Interviewer: What surface does this binder cover?

Designer: A mostly helical stretch of small ribosomal subunit protein bS20 from Myxococcota, rich in arginine and lysine, with leucines between them. The binder is a 63-residue minibinder that lays two helices against it. The complexes are computer models, and every binding outcome is a prediction drawn from them rather than a measurement.

Interviewer: The target sequence is: MAARAANSRNEHDETPTRRDSTMANHKQAEKRNRQRLKRRARNLLHLSTMRTYIKRVRRAIEEGDLETAQSTLPQALHAIGKANSKGVIHRRTASRYASRLTVAVNKAAAQA

The starting binder, our first parent, is: MEEVEKLLDKLFKSVAKKGIKIIEVLVNEGVDEDIVEEVLSKIREIQRNVDSIFEIVDDLKNQ

In silico complex, binder last:
Amino acid sequence: MAARAANSRNEHDETPTRRDSTMANHKQAEKRNRQRLKRRARNLLHLSTMRTYIKRVRRAIEEGDLETAQSTLPQALHAIGKANSKGVIHRRTASRYASRLTVAVNKAAAQA
Amino acid sequence: MEEVEKLLDKLFKSVAKKGIKIIEVLVNEGVDEDIVEEVLSKIREIQRNVDSIFEIVDDLKNQ
């Protein structure tokens, strides 16, 4: 009996053309997702930059170098803001880091 | 404590740099998006753990 050979599933109007178009859209979406994931991974560096500037300010305070602490503070605040704007840290976290660092510099300056 | 802080900073940066490379390789190899996202989440978790160690060291300095 050859019934299996007779029938195959005939394609419907959801045919290869529609599936090819759907697969092309899926392919474009996958490309956009790959680029999105690569961008999210690079945000790991924004955290490193933020931490580097925060540590520079803290070290300057520890060494009593108030000029360096005060001159570096704006760079640290900018890096904190950038990390927040890139979605790497929440606004609450950014505000806390900025406040703690500014208070530490002001306290060191008052004690000098 | 300065040496410990320098080592922790290097560790944090190394996790970031190698994490970026790991994600790029997985993406270029066509690994499923959900799997890549899970790996990225784990890399971020490692960074948060390094931050926790920094907080512990920082607390020691402030006591």

Binder E2, in helix 1, has no steady contact. How does predicted affinity change with E2->Q?

Designer: It holds steady, so the parent stays. Q2 only grazes target E62, probably too peripheral a contact to matter.

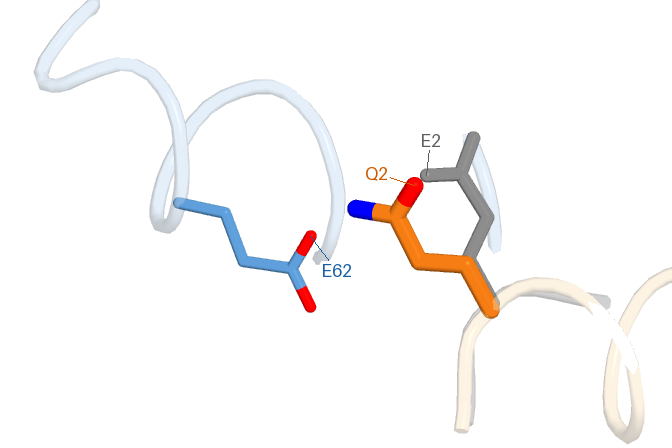
E2->Q near target E62, with the old binder laid onto the new pose, the old side chain gray, the new one orange and target residues blue. Here and below, any dashes link polar atoms that lie close in one sampled model; the text counts only contacts that most of the models share.

Interviewer: Binder R48, in helix 2, also lacks a steady partner. Is R48->Q good or bad for binding?

Designer: Good, by prediction, and this candidate becomes the parent. Q48 hydrogen-bonds to the backbone of target V88, while binder E55 gains a salt bridge to target R51. Shedding a positive charge beside so basic a surface probably helps too.

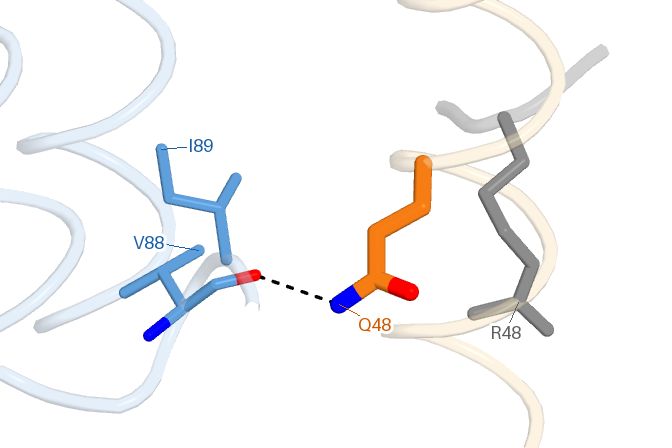
R48->Q beside target V88 and I89.

Interviewer: Binder E33, in helix 2, hydrogen-bonds to target N33 and rests against it and L37. Does E33->S make a better or worse binder?

Designer: Neither; predicted binding stays comparable, and the parent stands. Serine loses the packing but keeps the hydrogen bond, which may be the part that counts.

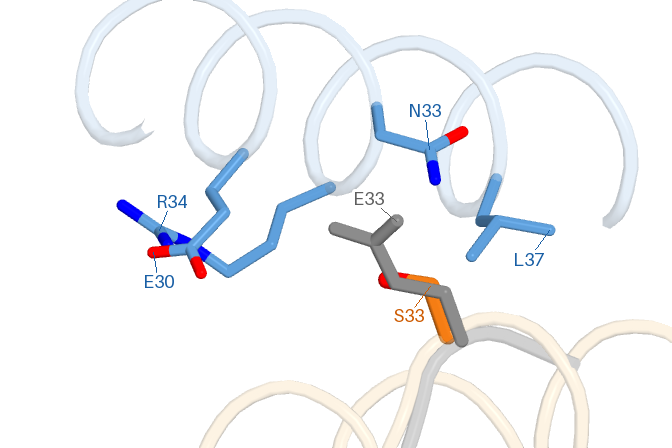
E33->S among target E30, N33, R34 and L37.

Interviewer: Could replacing that same glutamate through E33->I give a tighter hold?

Designer: No, the predicted hold is looser, so E33 stays. Isoleucine lies against target N33 and L37, but its side chain cannot hydrogen-bond. Together with serine, that suggests the polar contact matters more than packing.

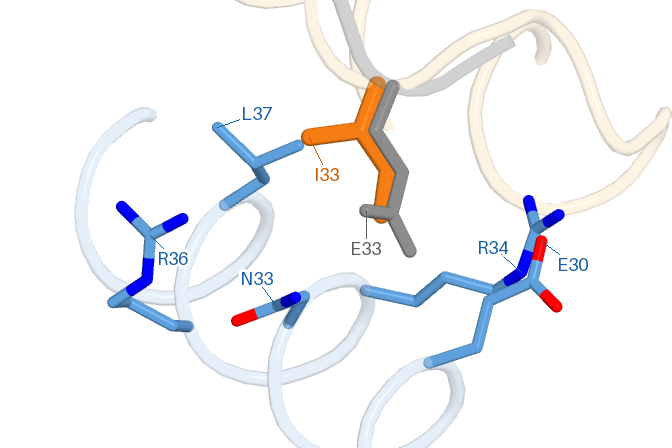
E33->I with target N33, R36 and L37.

Interviewer: Binder E55, in helix 2, forms salt bridges with target R51, R58 and R100 and touches Y97. What's the verdict on E55->D?

Designer: Unfavorable: much weaker predicted binding, and the candidate is dropped. D55 loses those bridges and only brushes target Y97, and binder D58 loses its bridge to target R100. Aspartate has the same charge but is one carbon shorter, so reach is the likely problem.

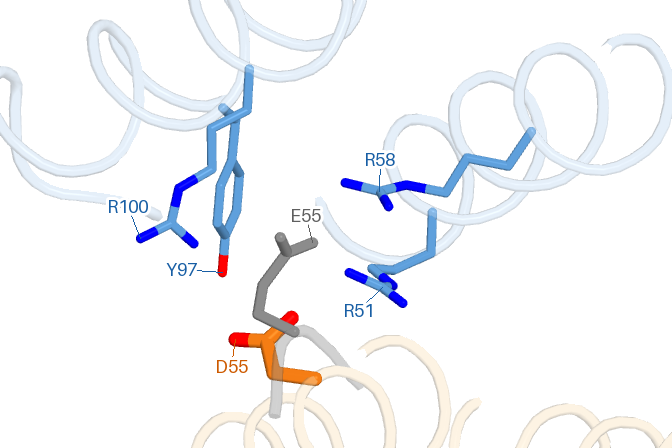
E55->D among target R51, R58, Y97 and R100.

Interviewer: Binder V27, in helix 1, contacts target R34, L37 and K38. Binder Q47, in helix 2, touches target L44 and L47 and hydrogen-bonds to the L44 backbone. Describe the affinity change with V27->A/Q47->F.

Designer: Predicted affinity falls sharply, and neither substitution is kept. A27 reaches only target K38, while F47 meets both leucines without the hydrogen bond. Binder Q48 also loses its hydrogen bond, and binder E55 its bridges to target R51 and R58. Either substitution could be responsible, or both.

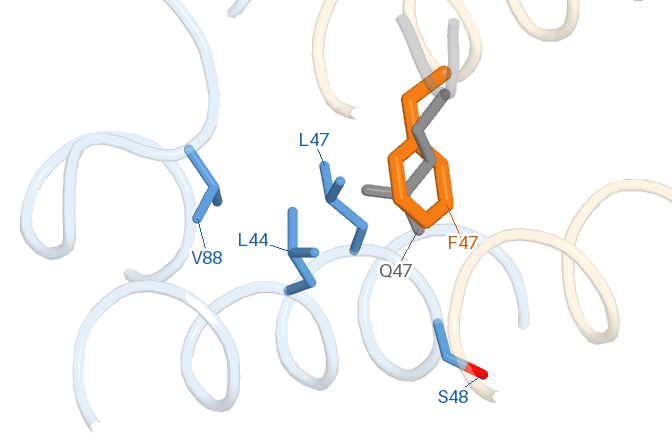
Q47->F with target L44, L47, S48 and V88.

Interviewer: In helix 2, binder E37 pairs with target R40 and touches L37, while binder L40 sits against target R40 and A41. Good or bad: E37->K/L40->V?

Designer: Very bad for predicted binding, so the parent remains. The candidate has no reliable modeled placement, leaving no contacts to read. Lysine might repel the target's arginines, and valine might leave a gap, but their effects can't be separated.

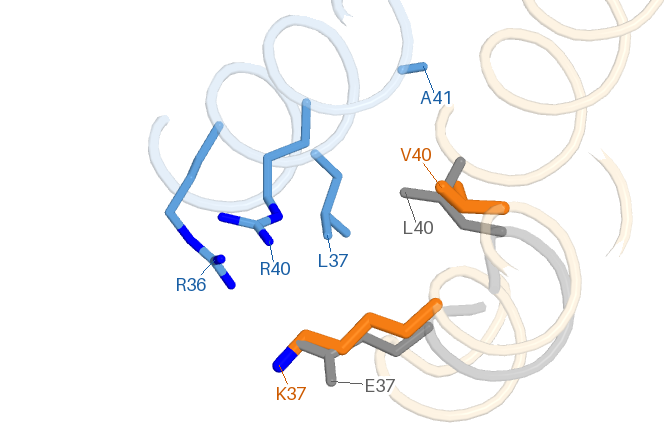
E37->K/L40->V with target R36, L37, R40 and A41.

Interviewer: Binder R44, in helix 2, touches target L44 and lies near the like charge of target R40. Is the binder better or worse with R44->Y?

Designer: Better, as predicted, and this is the new parent. Y44 nestles against target L44 and V88 and hydrogen-bonds to the backbone of target R40. Trading repulsion for those contacts plausibly outweighs the hydrogen bond that binder Q47 loses.

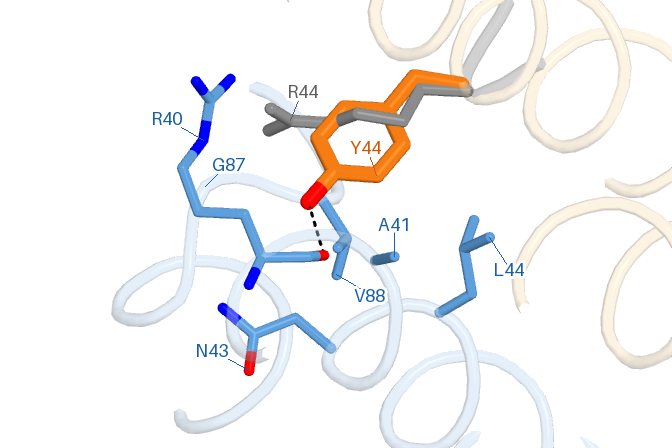
R44->Y among target R40, N43, L44 and V88.

Interviewer: In this parent, binder E33 still hydrogen-bonds to target N33 and touches L37. Could E33->S tighten the hold now?

Designer: No, the modeled hold stays similar, and E33 is retained. Serine again preserves the bond to target N33, which appears sufficient.

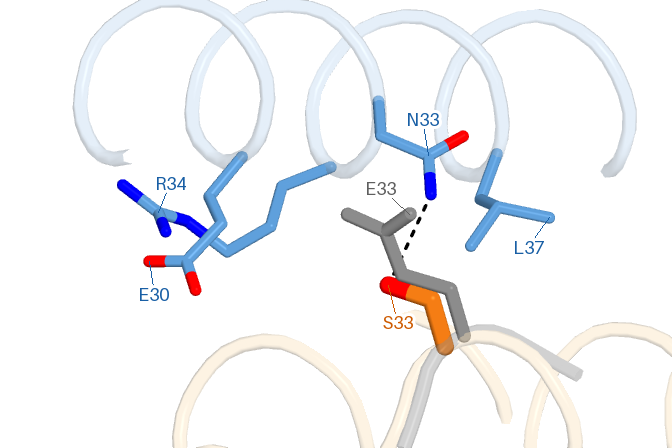
E33->S beside target E30, N33, R34 and L37.

Interviewer: Binder E37 now forms salt bridges with target R36 and R40. What's the verdict on E37->Y?

Designer: Unfavorable, with far weaker binding expected, so the parent stays. Tyrosine leans on target R40 but forms neither bridge, and binder E55 loses its pairing with target R51. Packing apparently cannot replace the negative charge here.

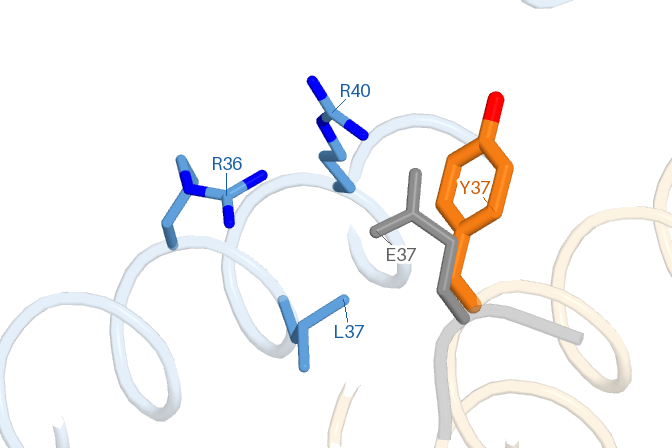
E37->Y with target R36, L37 and R40.

Interviewer: Binder I20, in helix 1, rests against target R42 and L45. What happens to affinity with I20->L?

Designer: Predicted affinity drops steeply, and I20 stays. Leucine keeps both partners and adds target A41, so its own contacts don't explain the drop. Its different branching may disturb the wider fit: although some contacts appear elsewhere, binder F12 leaves target S48, and binder Q48 loses its bond to target V88.

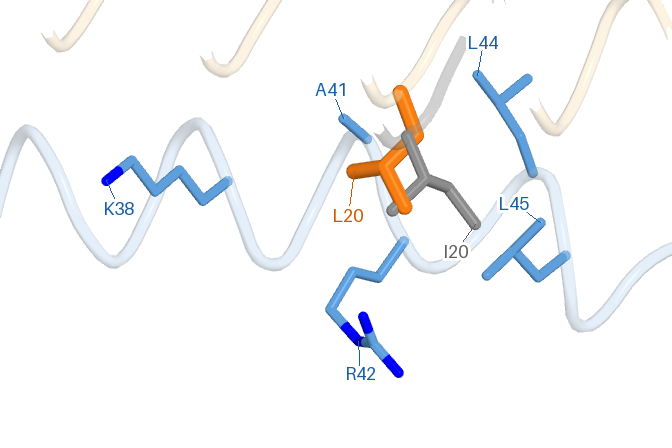
I20->L among target A41, R42 and L45.

Interviewer: Also in helix 1, binder A16 only skims target L44 and S48, and binder N28 hydrogen-bonds to target K38. Is A16->E/N28->D good or bad?

Designer: Good for predicted binding, and both pass into the parent. E16 lies against target L45, D28 forms a salt bridge with target K38, and binder D9 gains one with target K55. Extra negative charge probably suits this surface, though neither substitution can be credited alone.

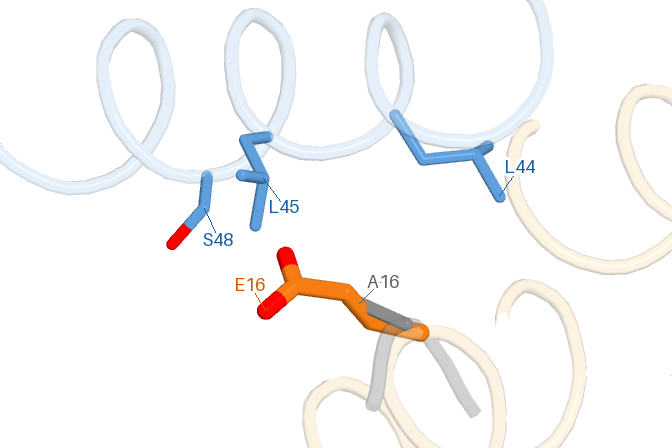
A16->E beside target L44, L45 and S48.

Interviewer: With binder E16 against target L45, does E16->D make a better or worse binder?

Designer: Neither; it is predicted to be comparable, and E16 stays. D16 still touches target L45 and hydrogen-bonds to target T49. The pose shifts: binder D9 trades target K55 for Y53 and R56, and binder F12 leaves target L47 and S48. Gains and losses may cancel.

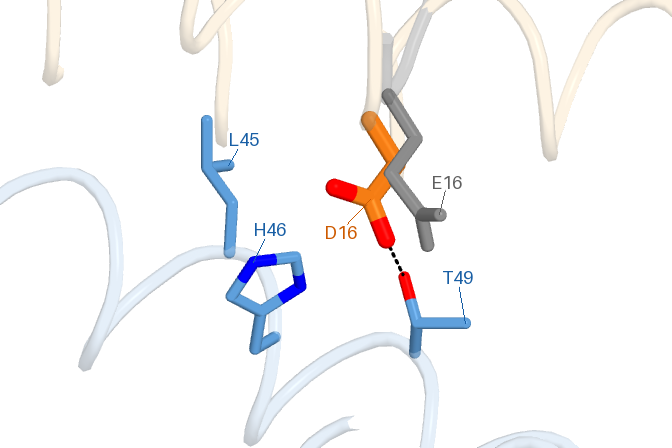
E16->D near target L45, H46 and T49, with the old binder laid onto the new pose.

Interviewer: Binder F54, in helix 2, lies against target R51. Could F54->N give a tighter hold?

Designer: No, the computed hold is far looser, so the candidate is dropped. Asparagine hardly reaches target R51, and binder E55 exchanges its bridges to target R51 and R58 for one to R96. The ring may help hold target R51 in place for its acidic partner.

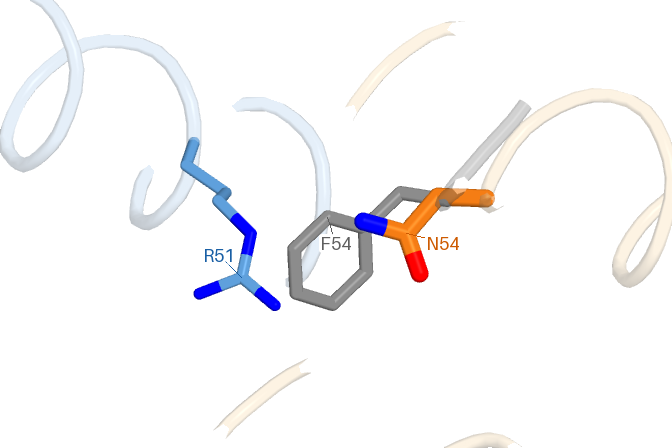
F54->N beside target R51.

Interviewer: Binder F12, in helix 1, covers target L47, S48 and R51. What's the verdict on F12->L?

Designer: Indifferent: no real change in predicted binding, and the parent stands. Leucine covers the same residues, while elsewhere hydrogen bonds form and salt bridges break. A sizable hydrophobic side chain seems enough here, with or without a ring.

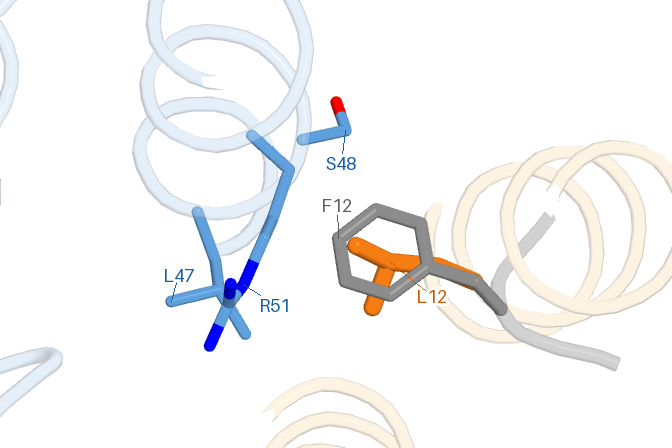
F12->L with target L47, S48 and R51.

Interviewer: Return to binder F54, still against target R51. Describe the affinity change with F54->Y.

Designer: Predicted affinity rises, and the candidate becomes the parent. Y54 touches both target R51 and K55. Binder Q48 settles against target V88, and binder D51 moves its packing from target Y97 to L47. Tyrosine keeps the ring that asparagine lacks, and its slightly longer reach probably helps.

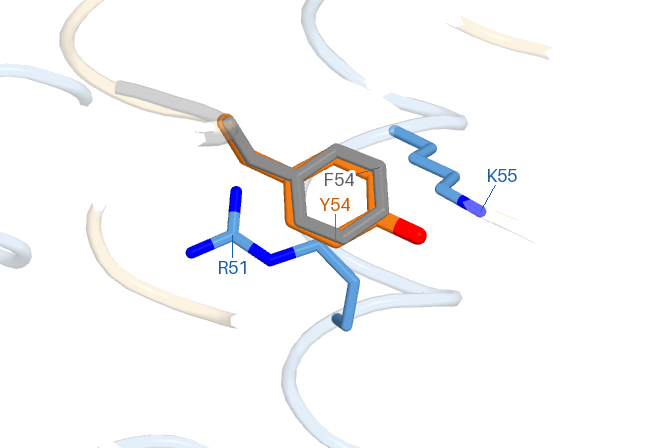
F54->Y beside target R51 and K55.

Interviewer: Which design is best overall?

Designer: The one carrying A16->E/N28->D/R44->Y/R48->Q/F54->Y. It is predicted to bind far better than the start, with a confidently modeled interface. Its sequence is: MEEVEKLLDKLFKSVEKKGIKIIEVLVDEGVDEDIVEEVLSKIYEIQQNVDSIYEIVDDLKNQ

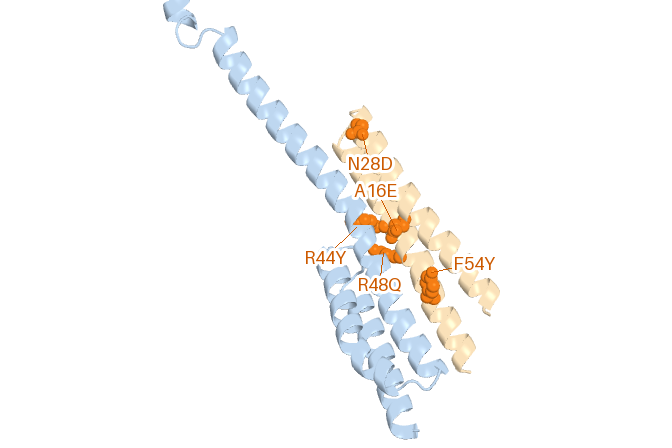
The whole final complex, with the target pale blue, the binder pale orange and side chains that differ from the start as orange spheres.

Interviewer: What does this target want from a binder?

Designer: The predictions favor acidic side chains that reach its positive charges. Binder E37 pairs with target R36 and R40, and binder E55 with target R51, R58 and R100. Binder E24 and D28 pair with target R42 and K38 respectively, though D28's benefit is seen only alongside E16.

Between those charges, they favor close packing by the binder: isoleucine at 20, tyrosine at 44, and an aromatic ring at 54, preferably tyrosine. Glutamine suits 48, where it bonds to the target backbone. There is more latitude at 12, which takes phenylalanine or leucine, at 16, which takes either acid, and at 33, which takes glutamate or serine.

They disfavor arginine at binder positions 44 and 48, losing the hydrogen bond at 33, removing the acid at 37, and the pairs V27->A/Q47->F and E37->K/L40->V. Even conservative substitutions need care, since E55->D and I20->L both carry large predicted costs.